The target was a glycoside hydrolase xylanase family protein from Bacteroidota: MKKYILLIFLAAGITMTISCRKYPVDEKGLLITDNTTCYMSSFNLLGSDNQTVLVTIPTFANGLIDTVKGTVTATAKFGTNITKVKPYCSLGANDMLVDPFMGQWTDFTQPKTFTLISGTRKIKKVYTITVTVQQ

The starting design was a 68-residue helical minibinder: SDIQYNTAKQTVRYLVEKRPSPEKVLKAIEFIEEYYEHIPDDDVELKRKVKRILRILRKLRRELIAEQ

In silico complex, binder last:
Amino acid sequence: MKKYILLIFLAAGITMTISCRKYPVDEKGLLITDNTTCYMSSFNLLGSDNQTVLVTIPTFANGLIDTVKGTVTATAKFGTNITKVKPYCSLGANDMLVDPFMGQWTDFTQPKTFTLISGTRKIKKVYTITVTVQQ
Amino acid sequence: SDIQYNTAKQTVRYLVEKRPSPEKVLKAIEFIEEYYEHIPDDDVELKRKVKRILRILRKLRRELIAEQ
Repeated sequence: MKKYILLIFLAAGITMTISCRKYPVDEKGLLITDNTTCYMSSFNLLGSDNQTVLVTIPTFANGLIDTVKGTVTATAKFGTNITKVKPYCSLGANDMLVDPFMGQWTDFTQPKTFTLISGTRKIKKVYTITVTVQQ
Repeated sequence: SDIQYNTAKQTVRYLVEKRPSPEKVLKAIEFIEEYYEHIPDDDVELKRKVKRILRILRKLRRELIAEQ
């Protein structure tokens, strides 16, 4: 009798620990990958007409995005009101995240920061976006 | 402008395939609902795509609860 009761408790304890299921999602329930890619490939800024307000689209290829320093240098067209514009970017991989969300009406009279997060969720890079208006 | 959509889409494929606990699917739903609320109203196509993802996840969660 006592041996069976002890064995039942041990078996129940073992089955509870053995039944733990794991899958690769982060704390937000999003898929984690093995992709370490973590850079911004381009930046855009849209006005109220959903057209770009930028003279030149910043990219890592044209040097207006510095992926080492985490900086974006953007020049808005003459006369642009940068107090209400929508930022967008392209990322180096499709399993990345950006925080805070882009696409929101934003006042760029001061530099703004966005954190890029790799598919592994282990690599995070802060980008500072500075917008000036062409004189 | 599809940054979170691409990750959300990959997550949906994984969750539908692996069928984890309803609680894990709910976490993804809550994040994707927050993402949806931050999509500008004039980005109609992206809002439609994300809404479809939410329907798929909500259906999956209901199925997983019923299987418990």

The binder's first two helices lay across the target's Tyr23–Leu31 loop and Asn94–Gln104 stretch, while the loop after helix 2 reached target Lys86 and Asn50. Every structure and every effect on binding described here came from computation, not experiment.

## Candidate 1

Lys27→Arg changed a helix 2 residue that only grazed target Glu27, Lys28 and Gly29. The candidate was expected to be a weaker binder than the parent sequence. Arginine kept the charge and the same faint contacts, leaving the loss unexplained.

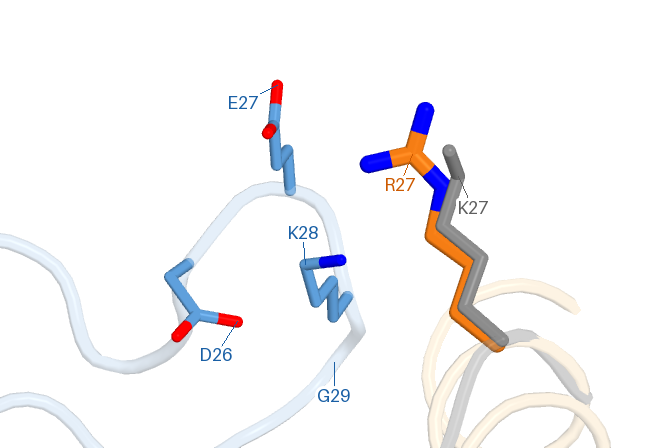
Lys27→Arg beside target Glu27, Lys28 and Gly29, with the old side chain gray, the new one orange and target residues blue. The close-ups each come from a single predicted structure, whose polar contacts are dashed; the discussion ignores those that don't recur across predictions.

## Candidate 2

In Tyr14→Leu/Lys24→Phe/Lys27→Glu, the tyrosine on helix 1 had packed against target Pro24, Val25 and Leu31, Lys24 had rested on target Tyr23, and Lys27 had brushed the same loop. A much weaker binder was expected. No reliable pose emerged, so the new contacts could not be read.

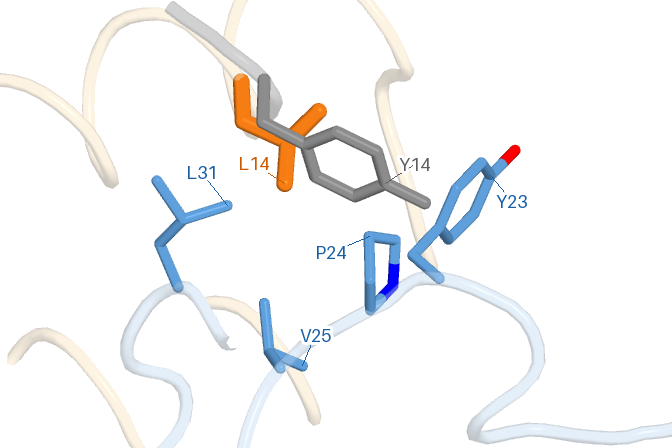
Tyr14→Leu with target Tyr23, Pro24, Val25 and Leu31.

## Candidate 3

Tyr14→Met/Asp42→Gln replaced the same tyrosine and a loop aspartate that had hydrogen-bonded to target Asn50 and formed a salt bridge with target Lys86. The pair was expected to make a weaker binder. Met14 retained only target Leu31. Gln42 kept the Asn50 bond and reached target Ser48 and Trp105, but lacked the charge for a salt bridge. Either loss could have mattered.

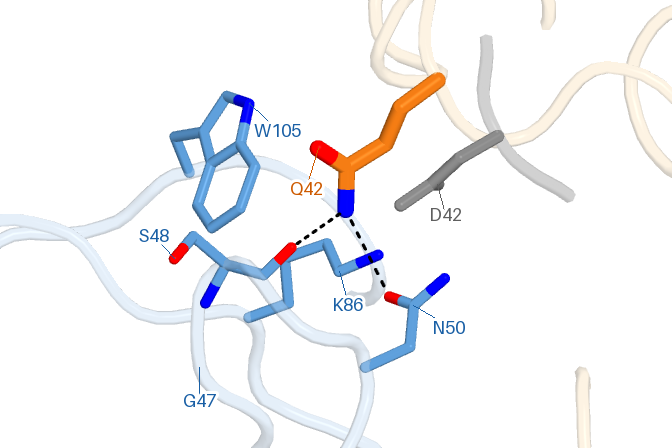
Asp42→Gln with target Ser48, Asn50, Lys86 and Trp105.

## Candidate 4

Lys24→Ile altered the helix 2 lysine that lay against target Tyr23. This candidate was expected to be a stronger binder and became the parent sequence. Ile24 packed against target Val25, suggesting that a compact, branched hydrocarbon suited this nonpolar patch better than a flexible, charged chain.

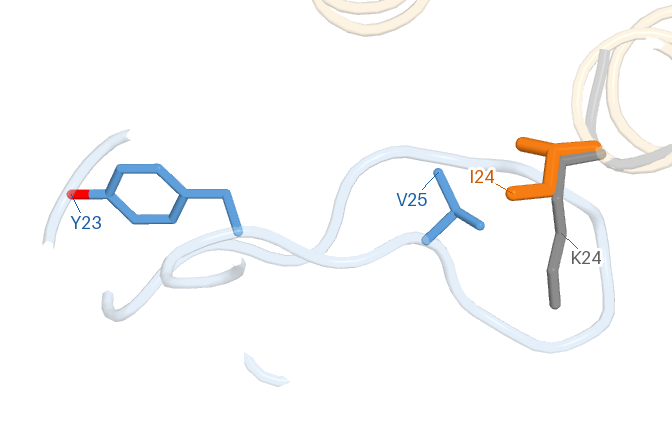
Lys24→Ile with target Tyr23 and Val25.

## Candidate 5

Before Tyr35→Met/Pro40→Val/Asp42→Glu, binder Tyr35 touched target Phe101, Pro40 sat against target Lys86 and Gly103, and Asp42 paired with that lysine. The expectation was a far weaker binder. Met35 still met target Phe101, but Val40 and Glu42 had no lasting contacts. Charge alone did not preserve the salt bridge, perhaps because the loop also needed proline's rigidity or aspartate's shorter reach.

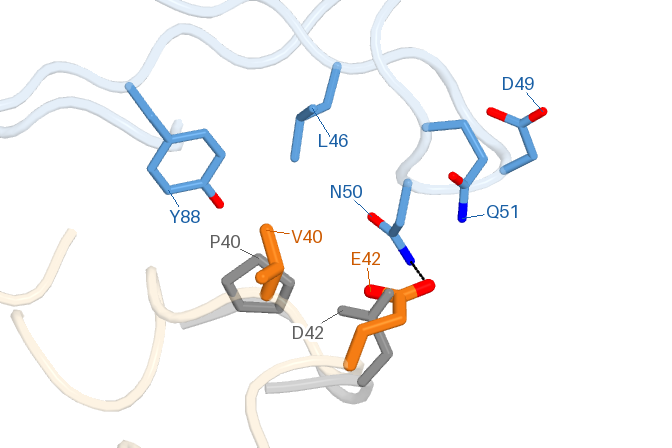
Pro40→Val/Asp42→Glu near target Asp49, Asn50 and Tyr88, with the old binder overlaid on the new pose.

## Candidate 6

Thr11→Gln/Glu34→Val/Pro40→Ser involved both interface helices and the loop. Thr11 had packed on target Leu30 and bonded to the backbone of target Leu31, Glu34 had skimmed target Phe101, and Pro40 had met target Lys86 and Gly103.

The result was expected to be a weaker binder. Gln11 preserved threonine's contacts, Val34 settled against target Phe101, and Ser40 traded proline's packing for a backbone hydrogen bond with target Gly103. That trade may have been costly, as may binder Asn6 losing target Asn94.

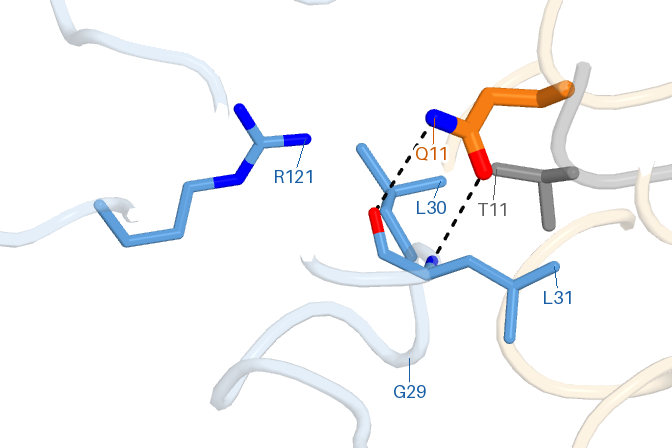
Thr11→Gln with target Gly29, Leu30, Leu31 and Arg121.

## Candidate 7

Ile3→Tyr/Tyr14→Val/His38→Trp began with an N-terminal isoleucine nestled among target Cys89, Leu91, Leu97, Val98 and Met102. Binder Tyr14 had touched target Leu31 and bonded to the target Tyr23 backbone, while His38 had rested on target Phe101 and Gln104.

Together the edits were expected to give a much weaker binder. Tyr3 and Trp38 added hydrogen bonds to the target backbone around Met102, but Val14 lost the Tyr23 bond and helix 1 shed contacts with target Leu30, Asn94 and Asp95. The new bonds apparently could not compensate.

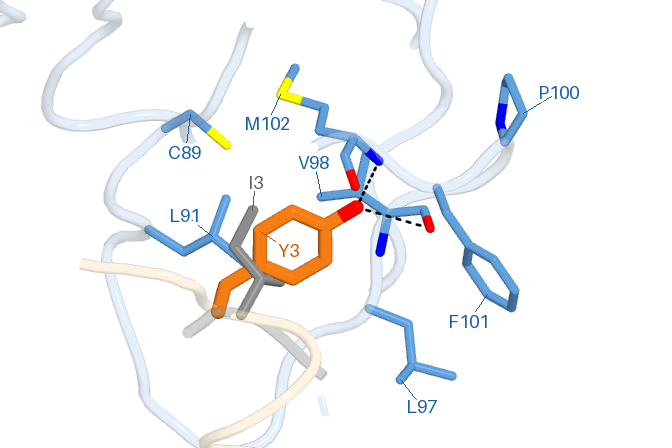
Ile3→Tyr with target Cys89, Leu91, Leu97, Val98 and Met102.

## Candidate 8

Ala8→Pro changed a helix 1 residue with no persistent target contact. The candidate was expected to be a far weaker binder. Pro8 made none either, but binder Ile3 lost target Val98 and binder Gln10 lost target Asp95. Proline cannot donate a helical hydrogen bond and may have shifted its neighbours in this particular sequence.

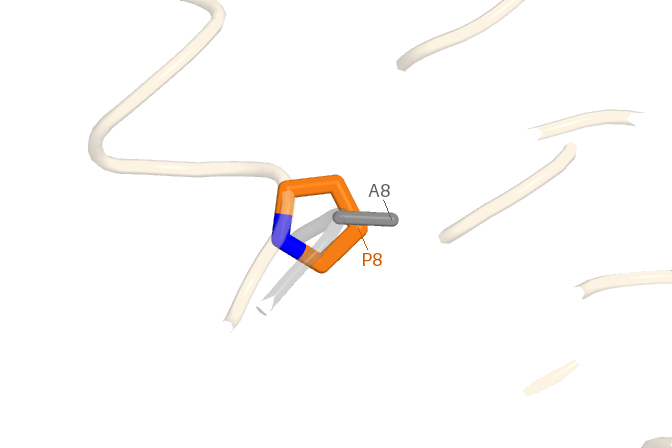
Ala8→Pro, with no target residue near enough to draw.

## Candidate 9

Of the residues in Asp2→Asn/Gln10→Ile/Glu30→Arg, only Gln10 had engaged the target, at Asn94 and Asp95. A stronger binder was expected, and all three edits entered the parent sequence. Ile10 packed against target Leu31 and Asp95, while Asn2 and Arg30 stayed clear. Hydrophobic contact with the leucine was a plausible benefit, though the accompanying charge changes could also have helped.

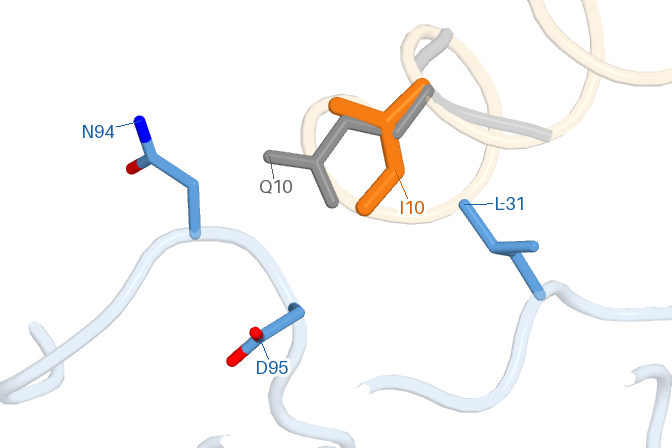
Gln10→Ile with target Leu31, Asn94 and Asp95.

## Candidate 10

Ile24→Tyr replaced an isoleucine that now touched both target Tyr23 and Val25. This was expected to produce a much weaker binder. Tyr24 kept only the valine contact, so a long, rigid ring probably fitted this patch poorly.

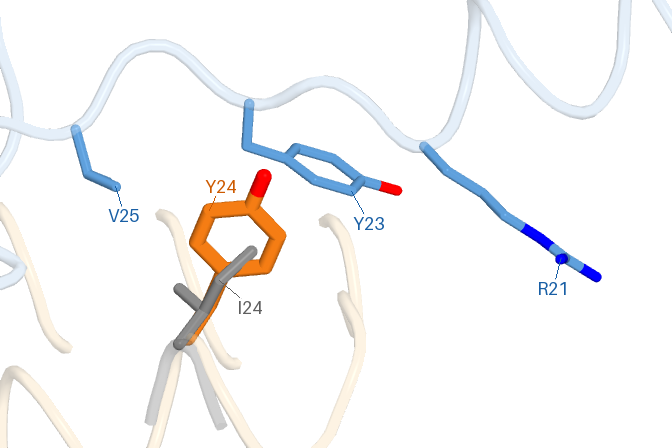
Ile24→Tyr with target Arg21, Tyr23 and Val25.

## Candidate 11

Lys27→Ala shortened the lysine at the fringe of target Glu27, Lys28 and Gly29. The candidate was expected to be a weaker binder. Alanine grazed the same residues, so, as with arginine, the contacts did not account for the result.

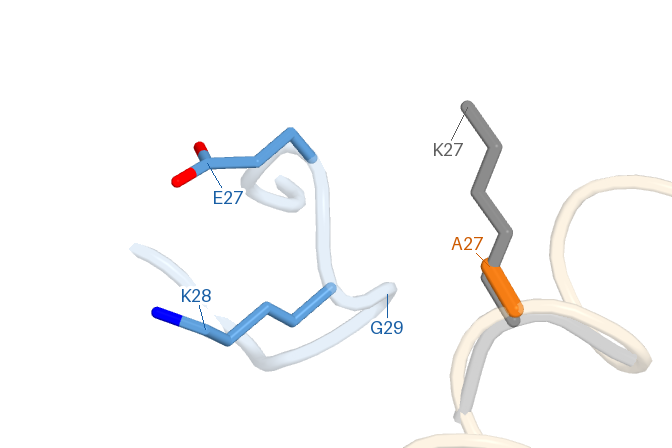
Lys27→Ala with target Glu27, Lys28 and Gly29.

## Candidate 12

His38→Asp removed a helix 2 ring that lay on target Phe101 and Gln104. A weaker binder was the expected result. Asp38 touched both, but binder Glu34 lost target Phe101 and binder Thr7 lost a backbone bond with target Asn94. A small carboxylate was probably a poor partner for the aromatic surface.

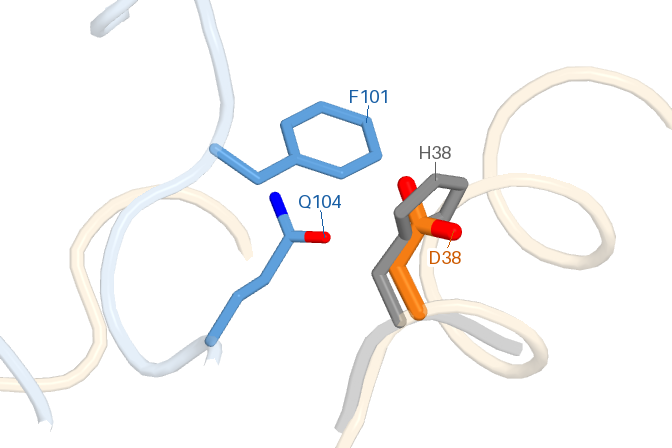
His38→Asp with target Phe101 and Gln104.

## Candidate 13

His38→Leu/Asp42→Ala changed the same histidine and the aspartate linked to target Asn50 and Lys86. The combination was expected to be a far weaker binder. Leu38 maintained histidine's packing partners, whereas Ala42 merely brushed target Asn50. The missing salt bridge and hydrogen bond were the likeliest cause, although the leucine could have contributed.

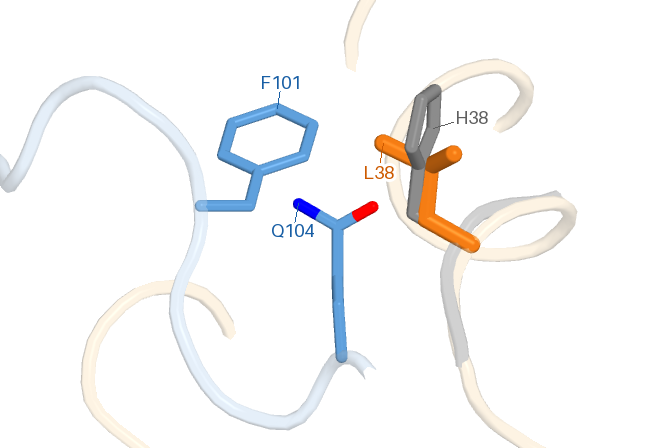
His38→Leu with target Phe101 and Gln104.

## Candidate 14

In Ile3→Gln/Val12→Ala/Lys18→Glu, Ile3 had packed against target Cys89, Leu91, Val98 and Met102, and the two helix 1 residues had no stable contacts. The candidate was expected to be a stronger binder and took over as the parent sequence.

Gln3 kept only target Leu91, Ala12 remained off the interface, and Glu18 reached target Tyr23. The charge reversal may have suited nearby target Arg21, but no edit could be credited alone.

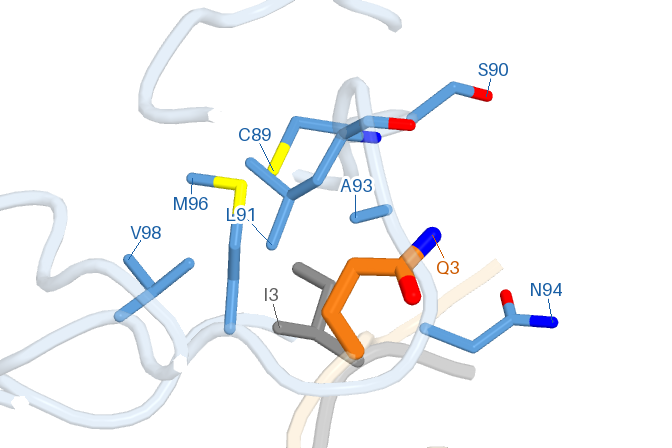
Ile3→Gln with target Cys89, Leu91, Asn94 and Val98.

## Candidate 15

Thr7→Glu/Pro20→Lys altered a helix 1 threonine that had packed on target Leu30 and Leu97 and bonded to the target backbone at Asn94 and Met96, plus a loop proline resting on target Tyr23. The edits were expected to yield a weaker binder.

Glu7 gained a salt bridge with target Arg121 but gave up Leu30 and the Met96 bond. Lys20 and binder Tyr14 both lost target Tyr23. The new ion pair seemingly did not repay the lost close fit.

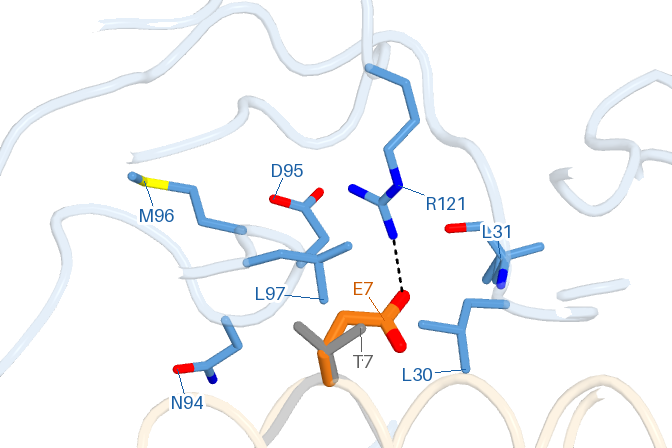
Thr7→Glu with target Leu30, Met96, Leu97 and Arg121, the old binder overlaid on the new pose.

## Candidate 16

Phe31→Tyr/Tyr35→Ala edited two helix 2 rings that both met target Phe101, with Phe31 also touching target Lys28 and Leu30. This candidate was expected to be a weaker binder. Both replacements kept those partners, but hydrogen bonds from binder Gln4 to target Val98 and binder Asp43 to target Tyr88 disappeared. An added hydroxyl or a missing ring may have disturbed the fit.

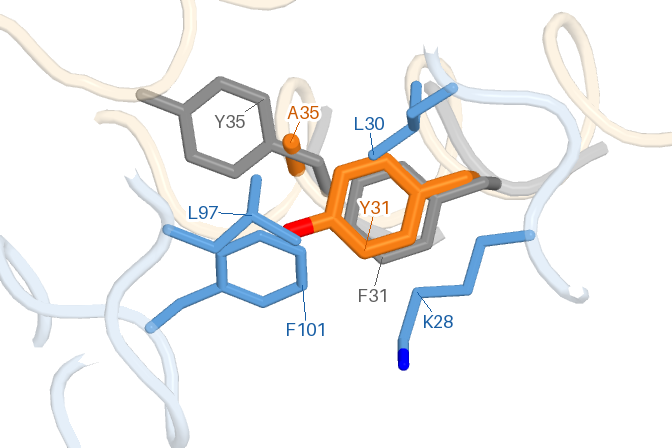
Phe31→Tyr/Tyr35→Ala with target Lys28, Leu30, Leu97 and Phe101.

## Candidate 17

Ala8→Pro/Lys9→Leu/Glu67→Gln changed two helix 1 residues and one on helix 3, none in regular contact with the target. It was expected to be about as strong a binder as the parent sequence, which was retained. The new residues stayed off the interface, while binder Gln4 moved its hydrogen bond from target Val98 to Met102. Proline's effect apparently depended on the surrounding sequence.

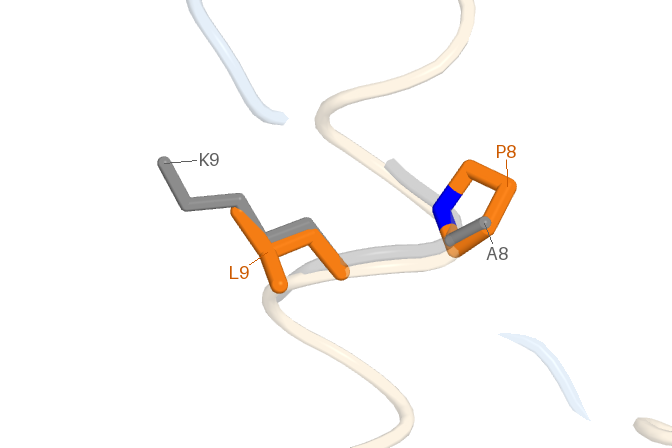
Ala8→Pro/Lys9→Leu, with no target residue within drawing range.

## Candidate 18

Ala8→Pro/Ile32→Thr paired the helix 1 edit with one on helix 2, and neither old residue had a steady target partner. The candidate was expected to be a stronger binder, and both edits were kept.

Pro8 skimmed target Leu30, and Thr32 had no lasting contact. Binder Gln4 added a bond to the target Met102 backbone and binder Thr7 gained target Asp95, though binder Gln3 lost target Leu91. The benefit was probably indirect, perhaps from the helices settling differently, and could not be assigned to either edit.

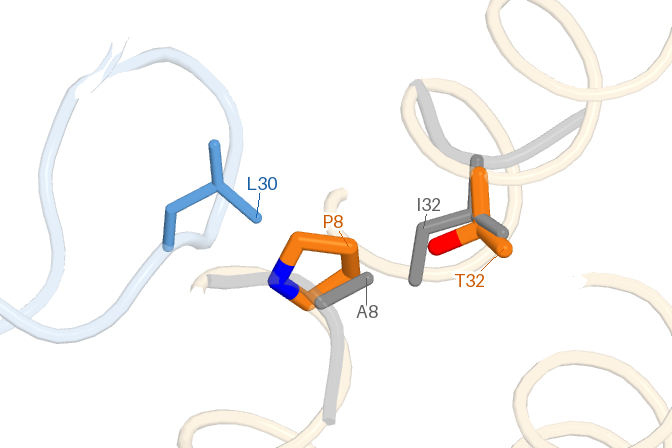
Ala8→Pro/Ile32→Thr with target Leu30.

## The resulting design

Candidate 18 was the best overall, expected to be a far stronger binder than the starting design, with a confidently modelled interface. It carried Asp2→Asn/Ile3→Gln/Ala8→Pro/Gln10→Ile/Val12→Ala/Lys18→Glu/Lys24→Ile/Glu30→Arg/Ile32→Thr.

Its sequence was: SNQQYNTPKITARYLVEERPSPEIVLKAIRFTEEYYEHIPDDDVELKRKVKRILRILRKLRRELIAEQ

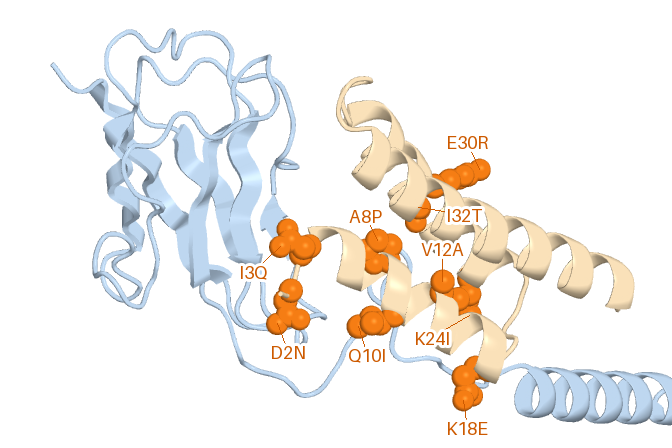
The final complex, with the target pale blue, the binder pale orange and side chains changed from the start as orange spheres.

## What the predictions favored

Along binder helix 1, the predictions favored small or neutral polar side chains at Gln4, Thr7 and Thr11 to bond with the target backbone, and hydrophobic packing from Ile10 and Tyr14 against target Leu31. Near target Tyr23 they favored binder Pro20 and a compact aliphatic Ile24, along with an acidic Glu18, which ultimately formed a salt bridge with target Arg21.

On helix 2, the preferred arrangement gathered the rings of binder Phe31, Tyr35 and His38 around target Phe101. Beyond it, rigid Pro40 and short, acidic Asp42 held the binder loop against target Lys86. Many of these preferences rested on combined edits.

The clearest things to avoid in the binder were tyrosine at position 24, aspartate at 38, and arginine or alanine in place of Lys27. Every candidate that replaced Tyr14, Pro40 or Asp42 was also predicted to bind more weakly, while proline at position 8 was tolerated only alongside other edits.